Substitutions in a nanobody designed against a DUF3127 domain-containing protein from the PVC group

Target sequence: MAAIYEYTGVVEKVLQLQTFASGFTKRDVVMTDDVGAESKWPNHIAFTFKKDAASMLDTVREGQRAKIRFAIDGREWTNPQGQVKYFTDLTGLKIEVLNADGSSTEPVPAPAEPDFPEDAGAIDDMPF

Starting nanobody, numbered sequentially along the chain: EVQLVESGGGLVQAGGSLRLSCVASGIIISKNTLAWYRQPPGNERDWVATITRKYVIYADSVKGRFTVSRDNAKNTLYLQMNSLEPEDTATYYCWDNDNNIWGQGTLVTVSS

The predicted pose of the binder on its target:
């Protein structure tokens, strides 16, 4: 039975859906870790949501605090010089927006469209 | 009820500084994950920074120029914006991740 891991952090980037010639699809999300303010070397960790799982990222927004459940996959590749290389993939299984208690909530879309012609200047005058 | 009210927006010349405030009611600001977003003219709302209980994370476009802080006694979130550029022109919003509540925004205009 494959092990399932959890990572908690802030959504840094939600990348575009990629479609390959074989029909395979994937979408990456980049997470930065939830570590102390003194870290000089924050993580930038890509998690890959494959095939049907990619749609889970449709409502996820950069800046949200979230938890990802994922599997760790590994593969080897032999380069033309005969050297074996090893690659690790983090396969996303679920992503959940978190509140301050660590309880999950559904990812939330941006509010109804405040576009610029209606926002011009007047909003700074204490909108209702 | 939870409310967030931004203030401090205005017109500023390039290279200048501005501090935005977001006063919260109905939550304890030190416990929640909060964020600043901005919406440039004619564009989508962009993430600026997120503050958790432990640290702050900034979008690449504002690192080193913008600083987020909170004053727990005043239940207020701040955005200090330095070295402002015309591309920083936007309506700035604070957002409470935990309750999914937005403020109404404050307009910042940076003239060249």
């Amino acid at each position: 039975m494959a092990a399932i891991y959890e990572y908690t952090g802030v959504v840094e980037k939600v990348l575009q859906l990629q479609t390959f010639a074989s029909g395979f699809t994937k979408r990456d999300v980049v997470m930065t870790d939830d570590v102390g303010a003194e870290s000089k070397w924050p993580n930038h960790i890509a998690f890959t949501f494959k095939k049907d799982a990619a749609s889970m990222l449709d409502t996820v927004r950069e800046g949200q605090r979230a938890k990802i459940r994922f599997a760790i996959d590994g593969r080897e590749w032999t380069n033309p010089q005969g050297q074996v290389k090893y690659f690790t993939d983090l396969t996303g299984l679920k992503i959940e927006v978190l509140n301050a208690d660590g309880s999950s909530t559904e990812p939330v879309p941006a509010p109804a469209e405040p576009d610029f012609p209606e926002d011009a200047g007047a909003i700074d005058d204490m909108p209702f | 009820e939870v409310q967030l009210v931004e203030s401090g927006g205005g017109l500023v010349q390039a290279g200048g500084s501005l501090r935005l405030s977001c006063v919260a009611s109905g939550i304890i600001i030190s416990k929640n994950t909060l964020a600043w977003y901005r919406q440039p003219p004619g564009n989508e709302r962009d993430w600026v920074a997120t503050i958790t209980r432990k640290y702050v994370i900034y979008a690449d476009s504002v690192k080193g120029r913008f600083t987020v802080s909170r004053d727990n006694a005043k239940n207020t979130l701040y955005l200090q914006m330095n070295s402002l550029e015309p591309e920083d022109t936007a309506t700035y919003y604070c957002w409470d991740n935990d309750n999914n509540i937005w403020g109404q925004g404050t307009l910042v205009t940076v003239s060249s």

Every structure and every effect on binding described here is predicted by computation, not measured.

(1) The first mutant changes the nanobody from I to S at position 57 and D to I at position 98. In the starting design, the initial baseline, I57 in CDR2 packs against target V10 and T32, while D98 in CDR3 rests on target N99 and A100 and hydrogen-bonds to the A100 backbone. The mutant scores below the baseline and has no reliable predicted placement. Lost nonpolar packing or the lost hydrogen bond could be responsible.

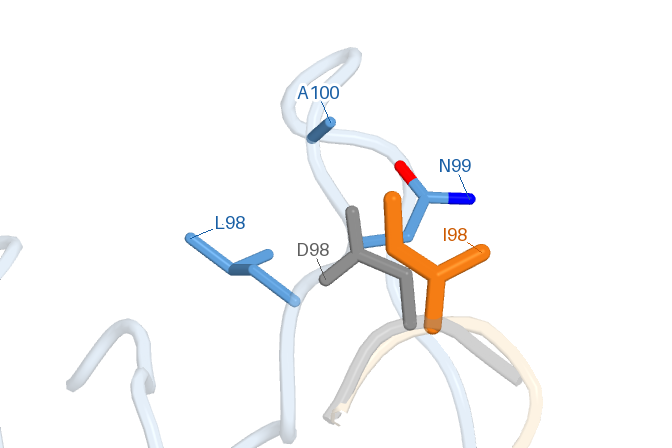
D to I at position 98 near target L98, N99 and A100, with the old side chain gray, the new one orange and target residues blue. Throughout, dashed lines are the polar contacts of just the one model drawn; the text goes by what most predictions agree on, which may be fewer bonds.

(2) Two aromatic residues are replaced, Y to R at position 55 and W to T at position 95. Y55 lies along the target loop from D33 to A37, hydrogen-bonding to the backbone of D33 and D34, and W95 covers target R61 and Q64. This pair scores below the baseline. Its binding mode is uncertain, so there is no evidence that arginine pairs with the loop's aspartates, and neither substitution can be blamed alone.

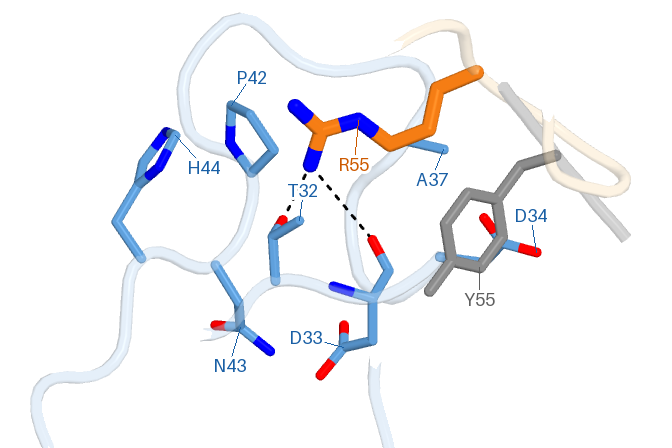
Y to R at position 55, with target T32, D33, D34 and A37.

(3) This mutant carries K to R at position 54 and Y to N at position 55. K54 only grazes target D34, whereas Y55 has its extensive loop contacts. The mutant scores above the baseline and replaces it. R54 still just brushes D34, and N55 packs against D34 alone. The reduced contacts do not explain the gain, but they suggest that the tyrosine's hydrogen bonds are dispensable.

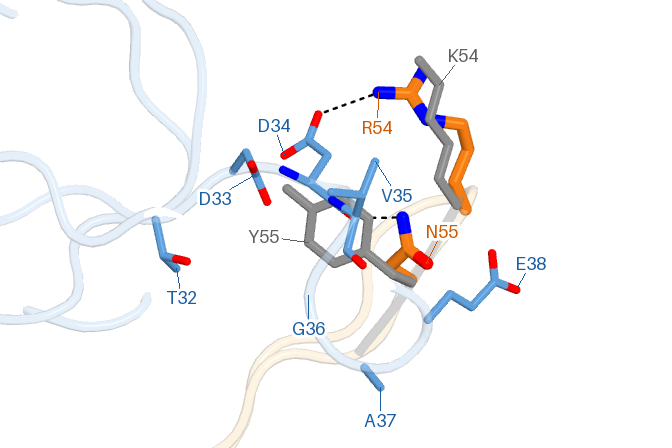
K to R at position 54 and Y to N at position 55, beside target residues T32 to E38.

(4) CDR2 receives T to Y at position 50, R to Y at position 53 and V to T at position 56. T50 sits against target V10 and hydrogen-bonds to the G63 backbone, R53 bonds to the target A100 backbone, and V56 makes no lasting contact. The result scores far below the baseline, with no dependable docking. A tyrosine ring may be too large for the space threonine fills, although the other substitutions could contribute.

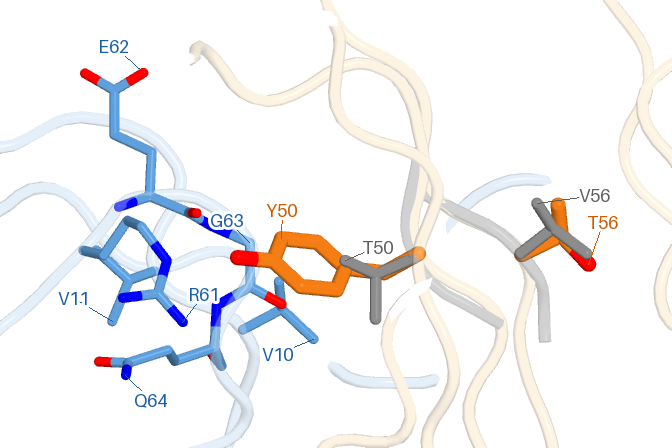
T to Y at position 50 and V to T at position 56, with target V10, E62, G63 and Q64.

(5) Next come T to R at position 50 and T to H at position 52. T50 bridges target V10 and G63, while T52 lightly touches V10 and D34. Together they score far below the baseline, and the prediction settles on no clear complex. Both new side chains are larger than threonine, and arginine would bring a charge against a nonpolar valine, so crowding and poor chemical fit are plausible causes.

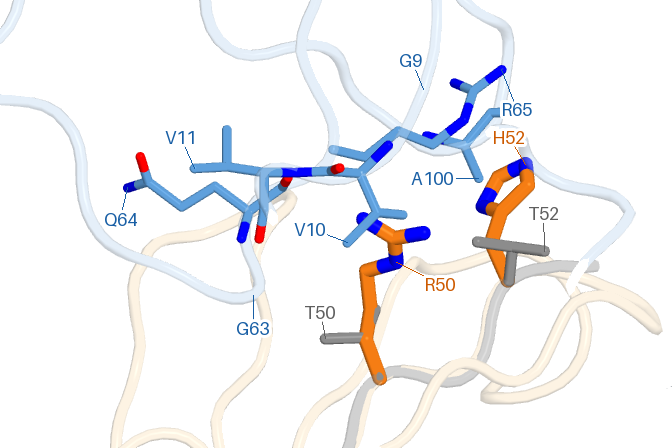
T to R at position 50 and T to H at position 52, near target V10, G63 and R65.

(6) Here T to Y at position 50 accompanies R to L at position 53. The original side chains hydrogen-bond to the target backbone at G63 and A100, respectively. This mutant scores far below the baseline and cannot be placed with confidence. As in mutant 4, both bonding groups are replaced at once, so their importance cannot be separated.

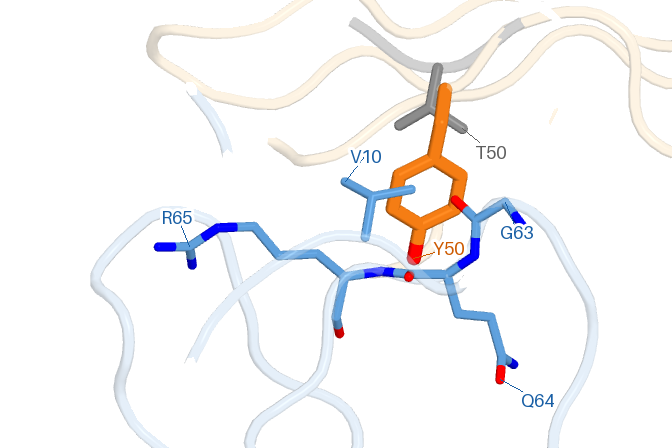
T to Y at position 50, with target V10, G63, Q64 and R65.

(7) The substitutions are T to L at position 52 and I to T at position 57. T52 is at the edge of contact with target V10 and D34, and I57 leans on V10 and T32. The score falls far below that of the baseline, leaving the new contacts unresolved. Threonine offers V10 less nonpolar surface than isoleucine does, and leucine may be too long for position 52.

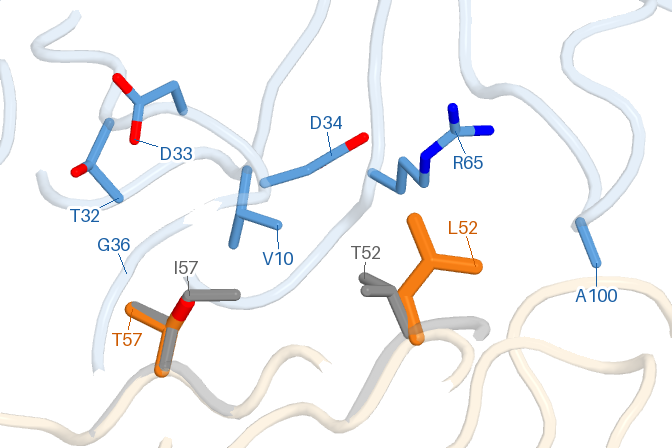
T to L at position 52 and I to T at position 57, near target V10, T32, D34 and R65.

(8) This mutant combines N to W at position 55 with I to V at position 57. In the baseline, N55 contacts target D34 and I57 contacts V10 and T32. The combination scores below the baseline and yields no trustworthy orientation. Tryptophan adds considerable bulk while valine removes one carbon, and in this setting the exchange apparently does not produce a better fit.

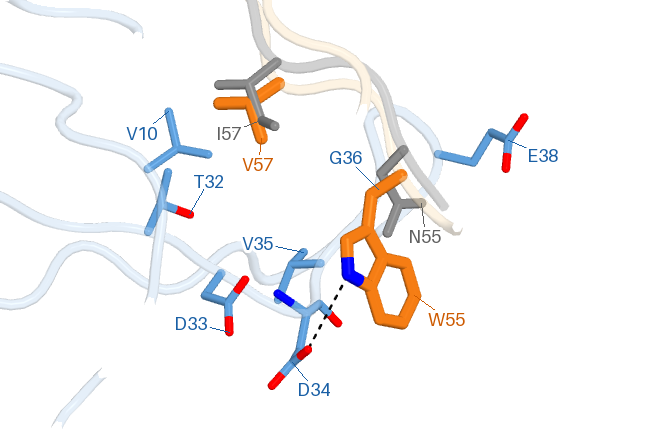
N to W at position 55 and I to V at position 57, with target V10 and residues T32 to G36.

(9) The nanobody takes T to K at position 52, R to Y at position 54 and W to E at position 95. T52 skims target V10 and D34, R54 skims D34, and W95 packs against R61 and Q64. The mutant scores far below the baseline, without a credible complex. Glutamate might have paired with target R61, but nothing supports that here. Lysine may be repelled by target R65, one of several possible causes.

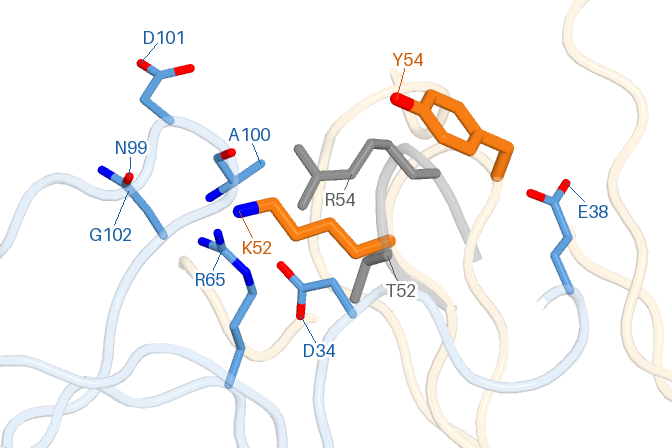
T to K at position 52 and R to Y at position 54, near target D34, E38, R65 and A100.

(10) The changes are R to K at position 54, V to L at position 56 and N to R at position 97. R54 scarcely reaches target D34, V56 has no consistent partner, and N97 in CDR3 hydrogen-bonds to the backbone of target R65 and L98. Far below the baseline is where this mutant scores, and its placement is unclear. The first two substitutions are conservative and peripheral, so suspicion falls on replacing a compact amide with a long positive side chain beside R65.

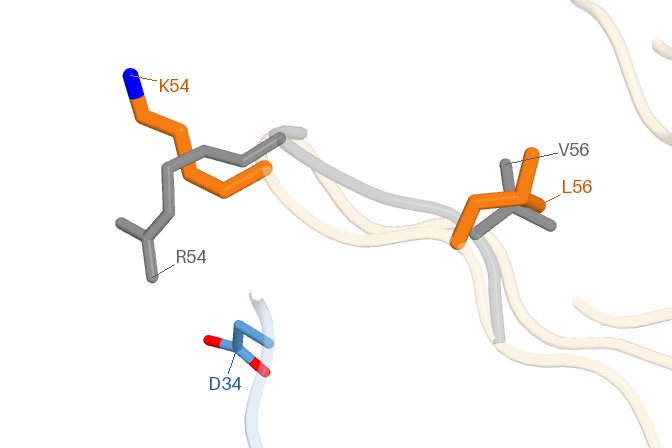
R to K at position 54 and V to L at position 56, with target D34.

(11) This mutant has T to I at position 33, N to S at position 97 and D to L at position 98. T33 in CDR1 brushes target R65, N97 bonds to the backbone at R65 and L98, and D98 contacts target N99 and A100. It scores far below the baseline, and no firm binding mode emerges. Serine may be too short to reproduce asparagine's two-sided bonding, though the other substitutions are not excluded.

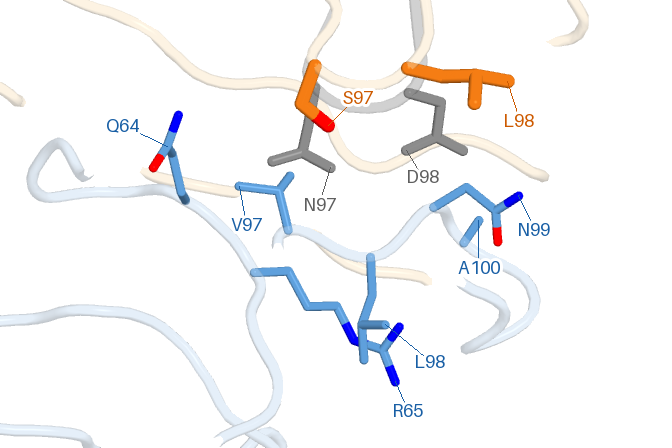
N to S at position 97 and D to L at position 98, with target Q64, R65 and V97 to A100.

(12) N to R at position 32 is paired with R to N at position 53. Both original residues face target A100, N32 touching it faintly and R53 hydrogen-bonding to its backbone. The pair scores below the baseline, with an uncertain docking. Moving the positive charge from CDR2 to CDR1 may forfeit that bond without supplying another.

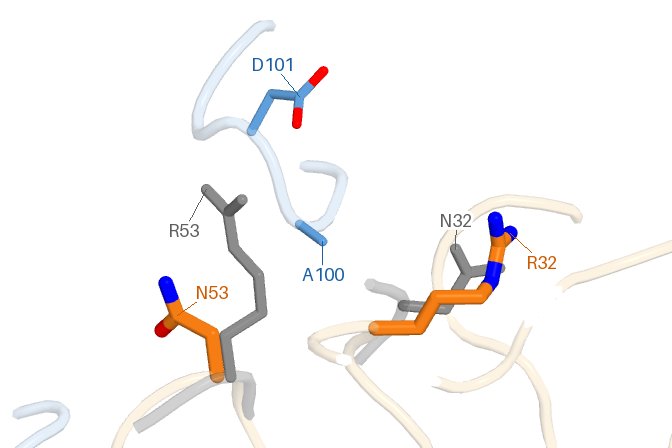
N to R at position 32 and R to N at position 53, near target A100 and D101.

(13) This mutant joins T to V at position 52, N to W at position 55 and I to V at position 57. T52 has marginal contact with target V10 and D34, N55 meets D34, and I57 meets V10 and T32. It scores above the baseline, and all three substitutions are carried forward. The nanobody shifts on the target: V52 packs against R65, W55 spreads over V10, T32, D33 and D34, and V57 keeps V10. Only V52 distinguishes this mutant from mutant 8, so it makes the difference in this background. Valine keeps threonine's size but swaps a hydroxyl for a methyl, which probably suits the aliphatic stem of R65 and may let the tryptophan settle.

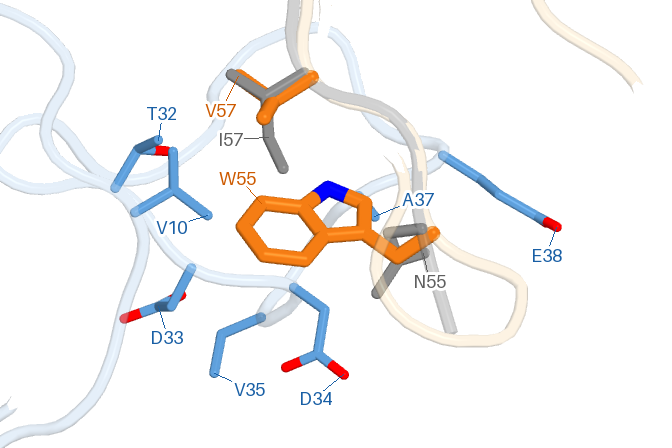
N to W at position 55 and I to V at position 57, with target V10, T32, D33 and D34.

(14) Two arginines are exchanged, R to G at position 53 and R to T at position 54. In the shifted baseline, neither stays in contact with the target. The mutant scores above the baseline and becomes the new one. G53 and T54 make no persistent contacts either, so the interface does not explain the gain. Lower positive charge or a more relaxed CDR2 turn might contribute.

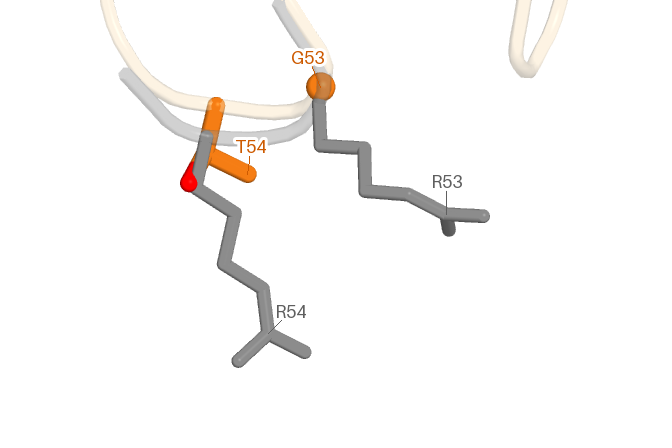
R to G at position 53 and R to T at position 54, with no target residue close enough to be drawn.

(15) The substitutions here are T to E at position 50, V to L at position 52 and D to S at position 98. T50 holds target V10 and G63, V52 lies against R65, and D98 packs on target A100, sharing a backbone-to-backbone hydrogen bond with it. These changes score far below the baseline and leave the complex poorly defined. Serine could in principle keep a main-chain bond, so the longer side chains at 50 and 52 are likelier causes, consistent with the earlier enlargements there.

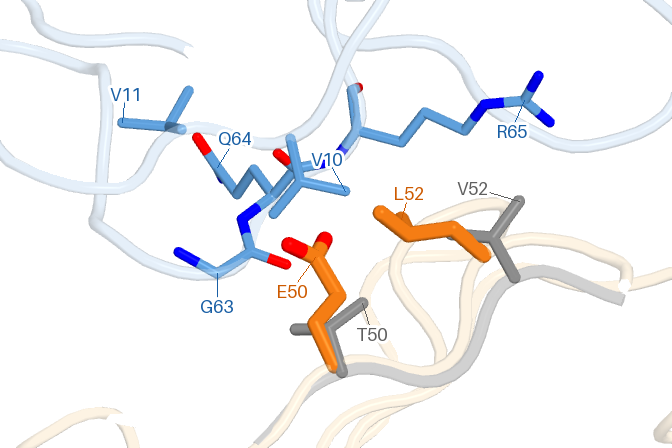
T to E at position 50 and V to L at position 52, near target V10, G63 and R65.

(16) This mutant carries I to T at position 28, W to T at position 95 and D to M at position 98. I28 has no stable target contact, W95 packs against target R61 and Q64, and D98 contacts A100. It scores above the baseline and is kept. Neither T28 nor T95 holds the target, but M98 packs against target V97 and N99. Nanobody W47 gains target V10, and N97 gains packing and a backbone hydrogen bond with Q64. Nanobody Y37 loses target R61, and D60 no longer sits near the like-charged target E12. Methionine's flexible nonpolar chain may suit V97, and relieved repulsion may help, but no substitution is isolated.

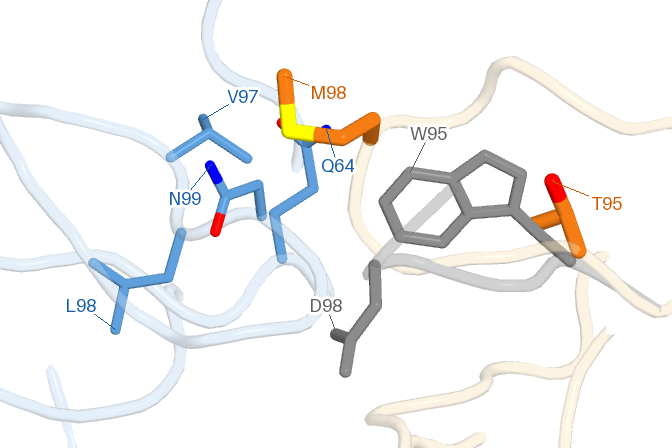
W to T at position 95 and D to M at position 98, with target Q64, V97, L98 and N99.

Mutant 16 is the best design overall, scoring far above the start with a confidently predicted interface. It differs from the start at T28, V52, G53, T54, W55, V57, T95 and M98.

Final sequence: EVQLVESGGGLVQAGGSLRLSCVASGITISKNTLAWYRQPPGNERDWVATIVGTWVVYADSVKGRFTVSRDNAKNTLYLQMNSLEPEDTATYYCTDNMNNIWGQGTLVTVSS

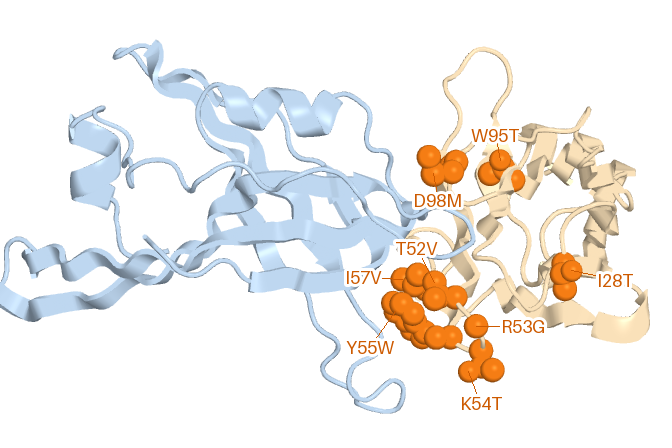
The final complex, with the target pale blue, the nanobody pale orange and side chains that differ from the start as orange spheres.

The predictions favor a binder that surrounds target V10 with nonpolar surface, supplied here by W47, T50, W55 and V57, and that hydrogen-bonds to the target backbone. Y37 bonds to target E62, T50 to G63, and N97 to R65 and L98, so these positions appear to need a well-placed hydroxyl or amide. Position 52 favors a small, branched nonpolar side chain against target R65, and with valine there, position 55 accepts a large aromatic reaching target T32 to D34. Around these, M98 covers target V97 and N99, nanobody N99 meets target Q64, and D60 forms a salt bridge with target K13.

The predictions argue against larger or charged side chains at 50 and 52, small polar ones at 57, and replacing N97, although each was tested only alongside other substitutions. Methionine at 98 should not be read as a general taste for hydrophobic residues, since mutants with isoleucine or leucine there score below their baselines. In the final arrangement, the arginines at 53 and 54 and the tryptophan at 95 appear unnecessary.